# Reading a nanobody's interface with a bacterial toxin

A glutamate sits third from the end of the target, a toxin from Pseudomonadota, in the loop that finishes its chain. The binder is a nanobody.

Target: MPGFRLTPDAQTDLIEIRRFTIRQWSKAQSQKYLSELQQTIRLLAETPSLGKSRPDVGPNVLSFPCSSHVIYYVVYEQQLVVFGVLHKRMVPFNHLTVREAF

Starting binder: QVQLVETGGGSVQAGDSLTLSCAASERLLDIYVMGWYRQVPGKEREPVAALSIILGRKNYADSVEGRFTISRDNAKNTMYLRMSSLKPEDTAVYYCAARSRLSGENRYAYWGQGTQVTVSS

Folding the sequences together gives this model.
Amino acid sequence: MPGFRLTPDAQTDLIEIRRFTIRQWSKAQSQKYLSELQQTIRLLAETPSLGKSRPDVGPNVLSFPCSSHVIYYVVYEQQLVVFGVLHKRMVPFNHLTVREAF
Amino acid sequence: QVQLVETGGGSVQAGDSLTLSCAASERLLDIYVMGWYRQVPGKEREPVAALSIILGRKNYADSVEGRFTISRDNAKNTMYLRMSSLKPEDTAVYYCAARSRLSGENRYAYWGQGTQVTVSS
Repeated sequence: MPGFRLTPDAQTDLIEIRRFTIRQWSKAQSQKYLSELQQTIRLLAETPSLGKSRPDVGPNVLSFPCSSHVIYYVVYEQQLVVFGVLHKRMVPFNHLTVREAF
Repeated sequence: QVQLVETGGGSVQAGDSLTLSCAASERLLDIYVMGWYRQVPGKEREPVAALSIILGRKNYADSVEGRFTISRDNAKNTMYLRMSSLKPEDTAVYYCAARSRLSGENRYAYWGQGTQVTVSS
């Protein structure tokens, strides 16, 4: 069964989401929200084709919405690699391309 | 731990082409950006080209865009820089670099030893 990995930037995205949701809601509601994101990532690892192709971000990039966020990933060497988790109102090109540049 | 070895440097004439290679000692699953930098003696290293290993996105310095092409052969664990329409100002030591994933410390940058490229008019 293929597994998944989070890039360091994607891990930071989840940390920032946790901080924001604890501040805006509660610790319990934040954990529930993060559990939904993590469950969605596990689903995508089993069935990567569920995502929408995002050539505007890069070749082979896929995205999948989860609540107020969008999960950005690729399949690389038989693994799902999540490289970003952005709020749905963010423009992905503006935020994701700087992570992979100089 | 990743070790990078550059090959392919040399002396050529203006207008010629040259391909640099960067062989990595390990599988690149934990390295998500590789790239090329160059340095003229007495100046700081400057970026030339970068490749997202997992995304395939390529970026180039303005001074080389349209002339240089970065690519990767996953089977050989090797990255390439094809340099065409070379100019004397491309003369430099070219370095391969990689960034790996590590928690908490900025120790993910690995550098090769460099390879000299000399372009004569």

Every structure and outcome here is computed, and nothing is measured. Numbering runs sequentially along each chain, without an antibody scheme. Binder residues are given by position, while a letter joined to a number, such as E100, always means a target residue. The current lead, the best design so far, is initially the starting binder, which has no reliable placement on the target.

## Y to R at position 32, G to F at 56, R to I at 57

Problem: In what direction, if any, would these CDR1 and CDR2 mutations move predicted binding?

Solution: Downward. Neither design docks convincingly, so contacts cannot explain the drop.

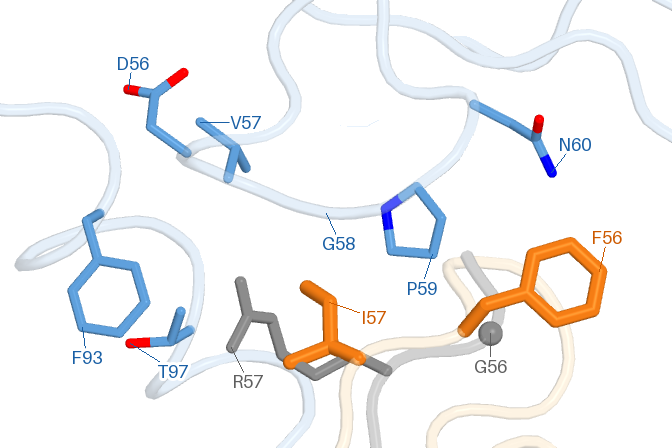
Isoleucine 57 and phenylalanine 56 near D56, V57 and F93, with old side chains gray, new ones orange and target residues blue. The close-ups each come from a single predicted structure, whose polar contacts are dashed; the text counts only contacts that most of the models share.

## S to A at position 52, R to A at 101

Problem: Is trimming these CDR2 and CDR3 side chains harmful or helpful?

Solution: Neither, the prediction suggests. Placement stays uncertain, and the starting binder remains the lead.

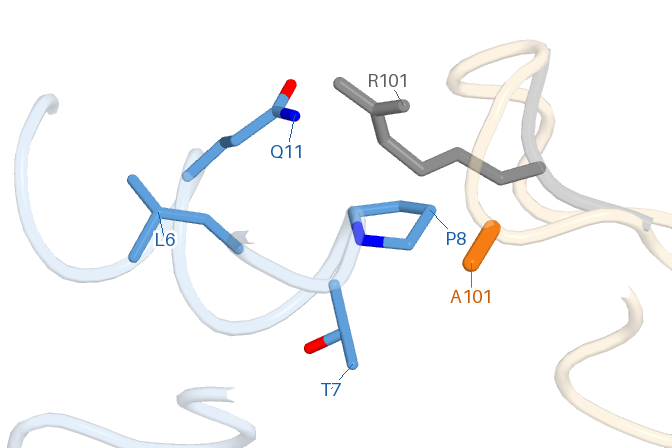
R to A at position 101, near L6, T7 and P8.

## Y to I at position 32, V to Q at 33, R to K at 99

Problem: Is this CDR1 and CDR3 variant worse at binding than the current lead?

Solution: Yes, it is predicted to be worse. With no dependable pose, the cause is unclear.

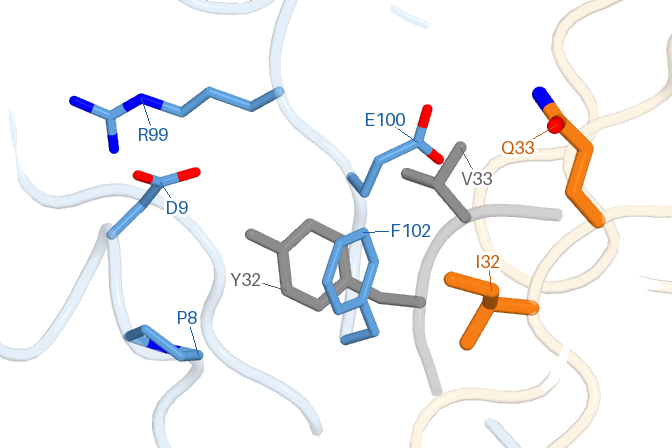
Isoleucine 32 and glutamine 33 near P8, E100 and F102.

## L to H at position 29, Y to K at 32, R to M at 57

Problem: Does this CDR1 and CDR2 variant show enhanced affinity?

Solution: No, computed affinity is diminished. Again there is no trustworthy interface to interpret.

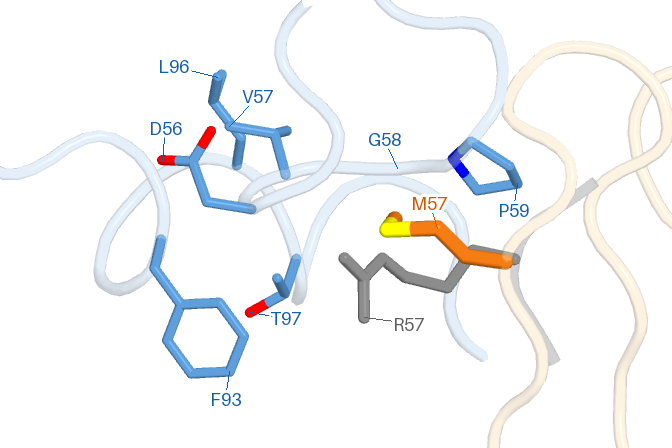
R to M at position 57, near V57, F93 and T97.

## R to G at position 27, R to Y at 99

Problem: Which way, if any, would removing these CDR1 and CDR3 charges move modelled binding?

Solution: Downward. The binder still finds no settled position, leaving the loss unexplained.

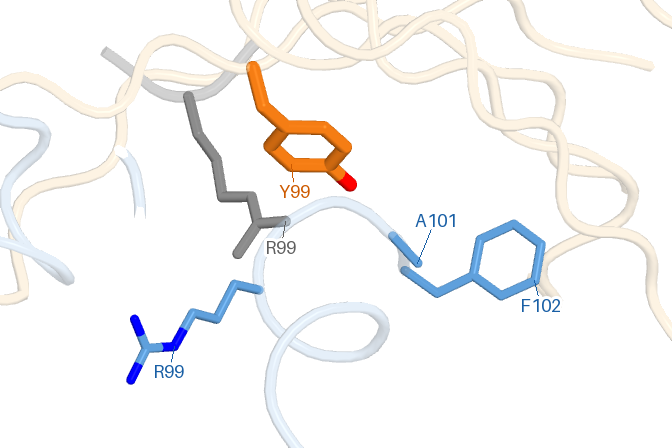
R to Y at position 99, near R99, A101 and F102.

## S to G at position 52, I to L at 54

Problem: Are these CDR2 mutations harmful or helpful?

Solution: Very helpful, by prediction, and the variant becomes the lead. A defined pose appears. Leucine 54 rests against V74, Y76 and V81, a hydrophobic patch on the target's strands, while its backbone hydrogen-bonds to E100. Glycine 52 only grazes E100. Leucine branches farther from the backbone than isoleucine and may fit better, while glycine may make room; their contributions cannot be separated.

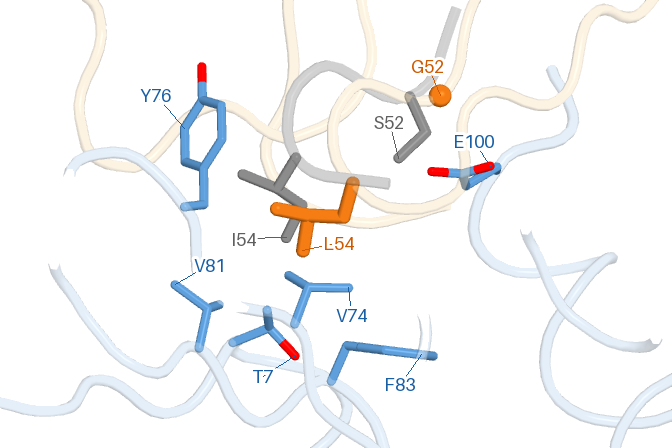
Leucine 54 and glycine 52 near V74, Y76, V81 and E100.

## L to S at position 29, D to N at 30

Problem: Is this CDR1 variant worse at binding than the current lead?

Solution: No, it is predicted to be better, and both mutations are kept. Position 29 loses a backbone hydrogen bond to R5 and position 30 a salt bridge with it. Both now merely brush R5, so these contacts do not explain the gain.

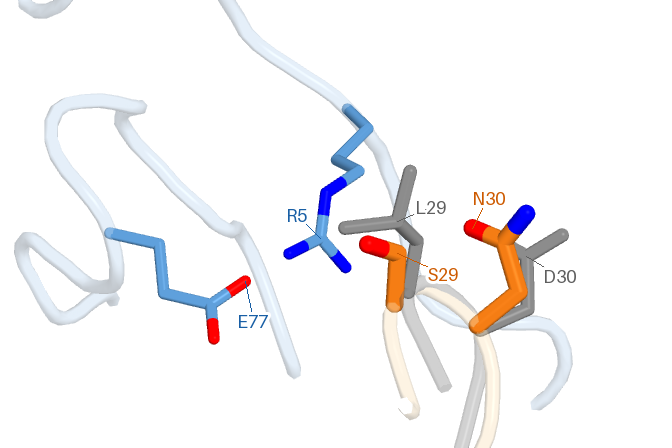
Serine 29 and asparagine 30 near R5 and E77.

## L to T at position 55, R to K at 99, E to T at 105

Problem: Does this CDR2 and CDR3 variant show enhanced affinity?

Solution: Yes, predicted affinity is enhanced, and all three mutations carry forward in a shifted pose. Threonine 55 keeps leucine's contacts with F83 and E100, reaches V61, and adds hydrogen bonds to E100 and, backbone to backbone, N60. Its methyl and hydroxyl plausibly suit this border between greasy and charged surface. Lysine 99 trades a hydrogen bond to the A101 backbone for one to F102's, and also packs there. Position 105 makes no lasting contact either way.

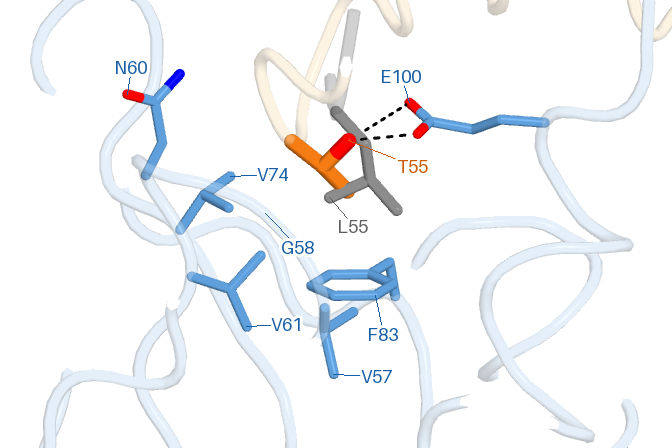
L to T at position 55, near V61, F83 and E100.

## I to L at position 53, L to V at 54

Problem: In what direction, if any, would these CDR2 mutations move predicted binding?

Solution: Sharply downward. The lead touches Y76 and bonds to E100 through both positions, but the variant has no reliable pose. Valine may be too short for the strand patch, though position 53 changes too.

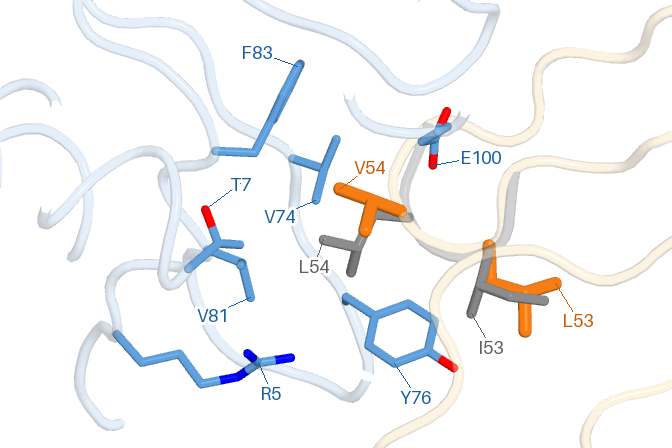
Valine 54 and leucine 53, laid onto the lead's pose, near V74, Y76 and V81.

## M to F at position 34, T to W at 55

Problem: Are these aromatics in CDR1 and CDR2 harmful or helpful?

Solution: Very harmful, the prediction suggests. In a different pose, tryptophan 55 lies against V57, F93, L96 and T97, giving up threonine's hydrogen bonds to E100 and N60. It is probably too bulky for threonine's niche. Position 34 loses its faint touch on F102.

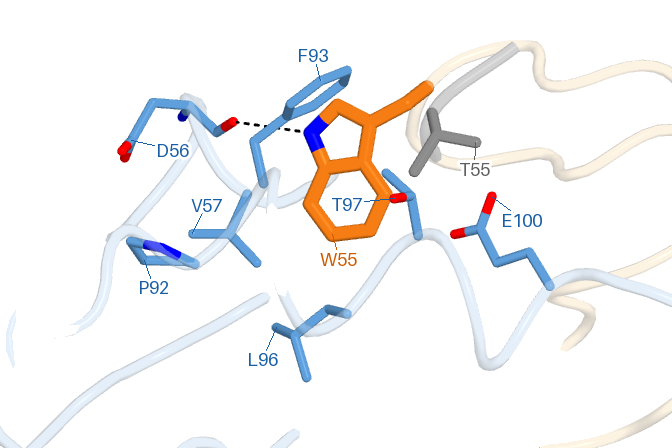
T to W at position 55, with the lead laid onto the variant's pose, near V57, F93 and T97.

## V to I at position 33, I to V at 53, L to I at 54

Problem: Is this CDR1 and CDR2 variant worse at binding than the current lead?

Solution: Yes, far worse in the model. Isoleucine 33 adds contact with E100, and hydrophobic packing persists, but positions 53 and 54 lose their backbone bonds to E100, and 54 its bond to N60. Branching close to the backbone at 54 may misalign the loop.

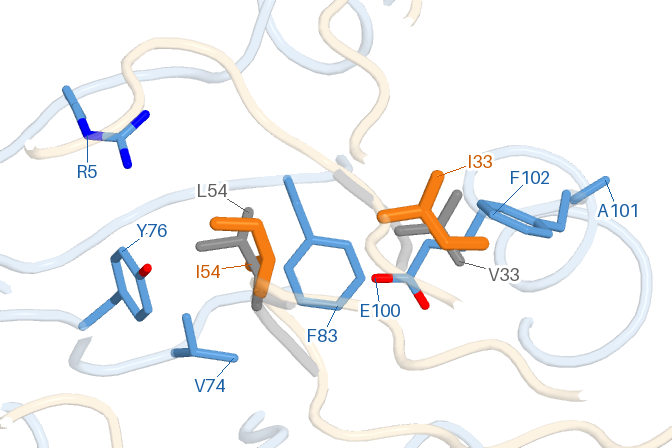
Isoleucines 54 and 33 near V74, Y76, E100 and F102.

## I to L at position 53, R to L at 101, L to N at 102

Problem: Does this CDR2 and CDR3 variant show enhanced affinity?

Solution: Yes, computed affinity is enhanced, and this becomes the lead. Position 101 abandons P8, a salt bridge with D9 and a bond to the R99 backbone, and packs against R5, T7 and V81. Position 102, previously unengaged, hydrogen-bonds to R5. The pose shifts, bringing CDR1 onto Y76, E77 and R5, while positions 33 and 37 leave F102. Leucine 53 retains isoleucine's contacts, which points to valine 54 as the likelier cause of the earlier collapse.

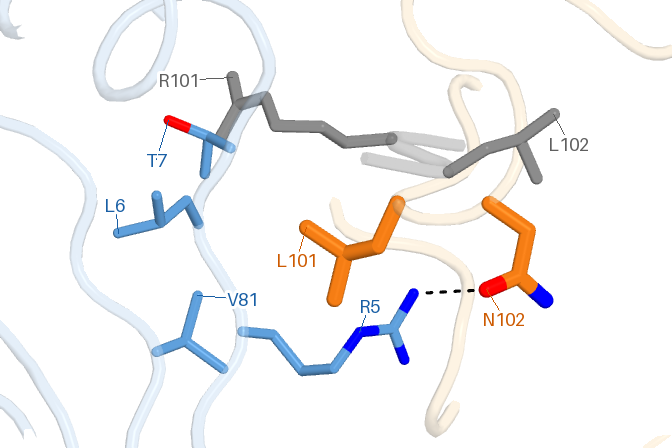
Leucine 101 and asparagine 102, with the earlier binder laid onto the variant's pose, near R5, T7 and V81.

## Y to F at position 32, L to W at 54, T to V at 55

Problem: Which way, if any, would these CDR1 and CDR2 mutations move modelled binding?

Solution: Steeply downward. Position 32 loses its packing on T7 and P8. Valine 55, lacking a hydroxyl, loses the side-chain bond to E100 as well as contact with V61. Tryptophan 54 still covers the strand patch but may crowd it. Any of these could contribute.

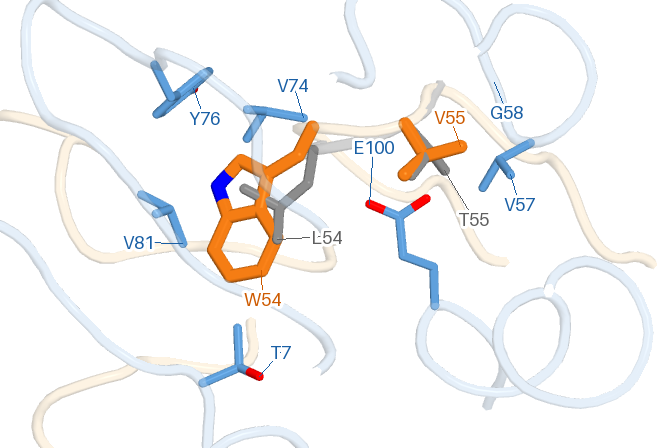
Tryptophan 54 and valine 55 near V74, Y76 and E100.

## V to Y at position 33, R to V at 57

Problem: Are these CDR1 and CDR2 mutations harmful or helpful?

Solution: Strongly harmful, by prediction. Tyrosine 33 gains hydrogen bonds to the backbone from E100 to F102, but position 53 loses its E100 bond. Valine 57 gives up arginine's bond to the V57 backbone and its packing on T97. The new bonds apparently cannot offset the losses.

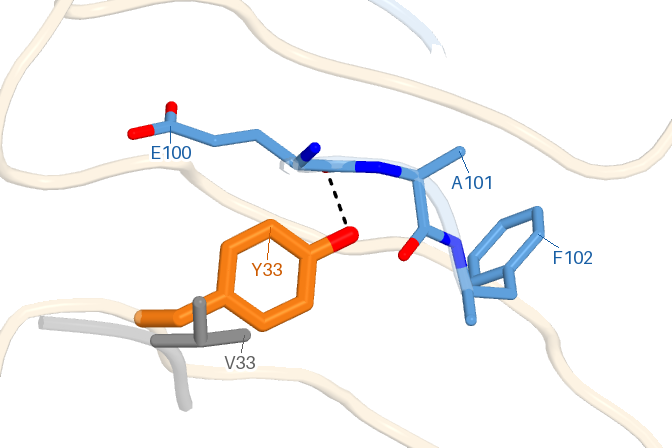
V to Y at position 33, near E100, A101 and F102.

## N to T at position 30, Y to R at 32, L to W at 101

Problem: Is this CDR1 and CDR3 variant worse at binding than the current lead?

Solution: Yes, it is predicted to be much worse. Arginine 32 swaps packing on T7 and P8 for a salt bridge with D9, and threonine 30 lets go of R5. Tryptophan 101 only skims R5 and P8, perhaps being too large for leucine's place beside V81.

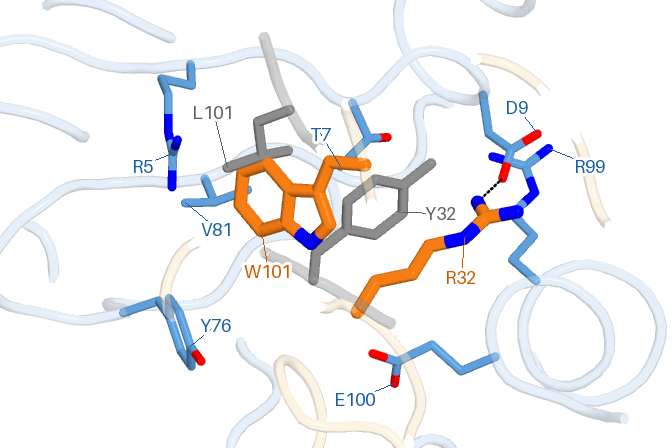
Tryptophan 101 and arginine 32 near R5, T7, D9 and V81.

## Y to Q at position 32, L to Y at 101, N to D at 102

Problem: Does this CDR1 and CDR3 variant show enhanced affinity?

Solution: No, expected affinity is greatly diminished. Glutamine 32 turns from T7 and P8 to R99 and E100. Tyrosine 101 rests on T7 and P8 but, like tryptophan, misses V81. Positions 102 and 30 both lose their bonds to R5.

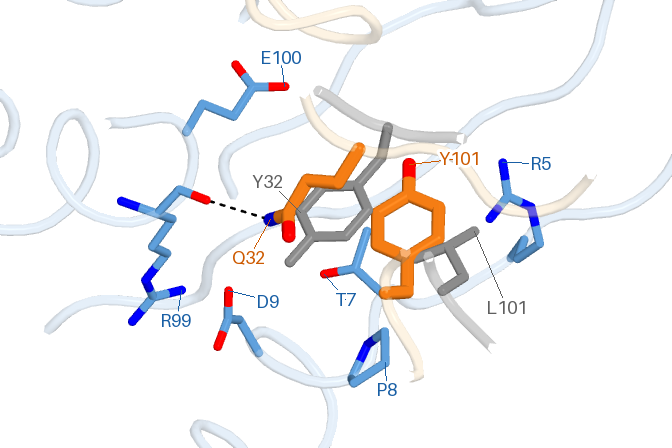
Tyrosine 101 and glutamine 32, with the lead laid onto the variant's pose, near T7, P8 and E100.

## L to Q at position 54, N to D at 102

Problem: In what direction, if any, would these CDR2 and CDR3 mutations move predicted binding?

Solution: Far downward. Aspartate 102 forms a salt bridge with R5, but glutamine 54 loses V74, F83 and E100, and CDR1's backbone bonds to Y76 disappear. A polar amide probably suits the hydrophobic patch poorly.

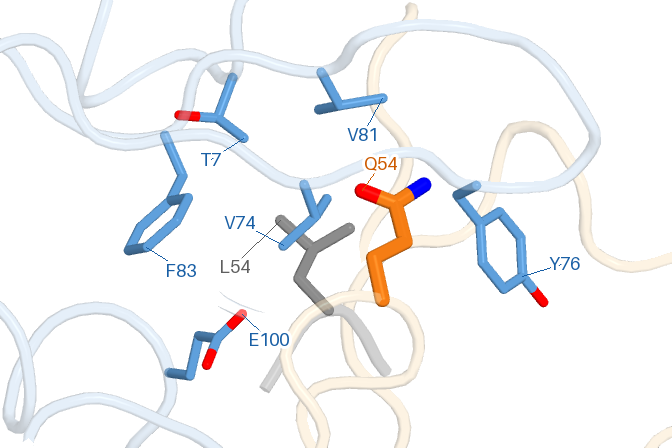
L to Q at position 54, near V74, Y76, V81 and F83.

## G to P at position 104, N to P at 106

Problem: Are these CDR3 prolines harmful or helpful?

Solution: Neither, the prediction suggests, so the lead stands. Position 104 still just brushes P8, while 106 exchanges a hydrogen bond to D9 for packing on P8 and D9, seemingly an even trade.

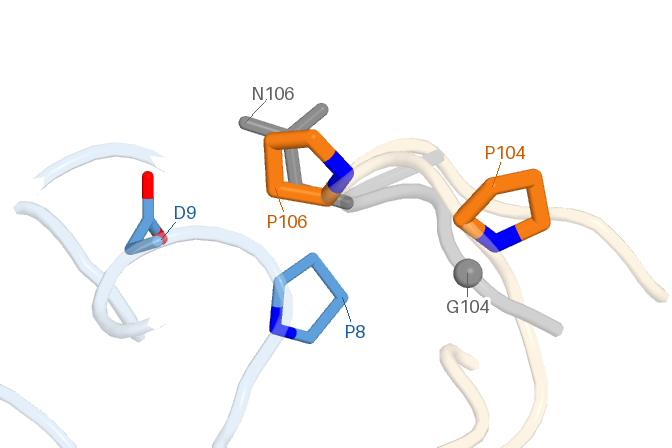
Prolines 104 and 106 near P8 and D9.

## What this target wants from a binder

The best design is the variant that introduces leucine 53, leucine 101 and asparagine 102, with all earlier retained mutations. Its predicted binding far exceeds the starting binder's, and its interface is confidently modelled.

Final binder: QVQLVETGGGSVQAGDSLTLSCAASERLSNIYVMGWYRQVPGKEREPVAALGLLTGRKNYADSVEGRFTISRDNAKNTMYLRMSSLKPEDTAVYYCAAKSLNSGTNRYAYWGQGTQVTVSS

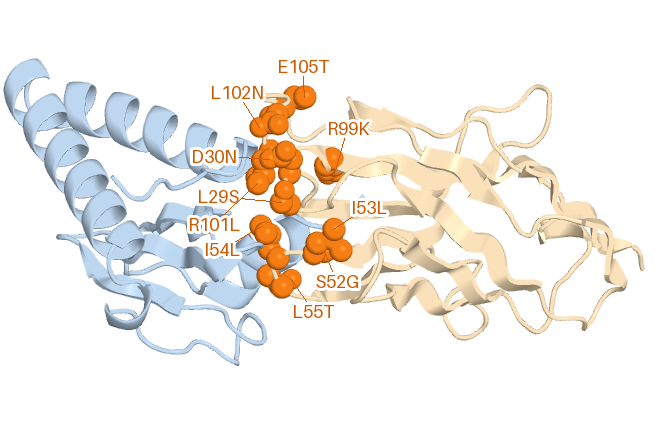
The final complex, with the target pale blue, the binder pale orange and side chains that differ from the start as orange spheres.

The predictions favor an interface centered on CDR2: leucine 54 on V74, Y76, V81 and F83, a small hydroxyl-bearing threonine at 55, and backbone bonds from positions 53 to 55 to E100. Glycine 52 accompanies this arrangement, and arginine 57 reaches V57 and T97.

Around that core, they favor tyrosine 32 on T7 and P8, a compact valine at 33, leucine 101 beside V81, and neutral asparagines at 30 and 102 for R5. CDR1's backbone holds Y76, while positions 47, 50, 59 and 108 pack on the terminal F102.

They disfavor shorter, beta-branched, bulky or polar replacements at 54, loss of the hydroxyl at 55, aromatics at 101, and salt bridges gained at the expense of packing. Because mutations always come in groups here, each single-position preference remains an inference.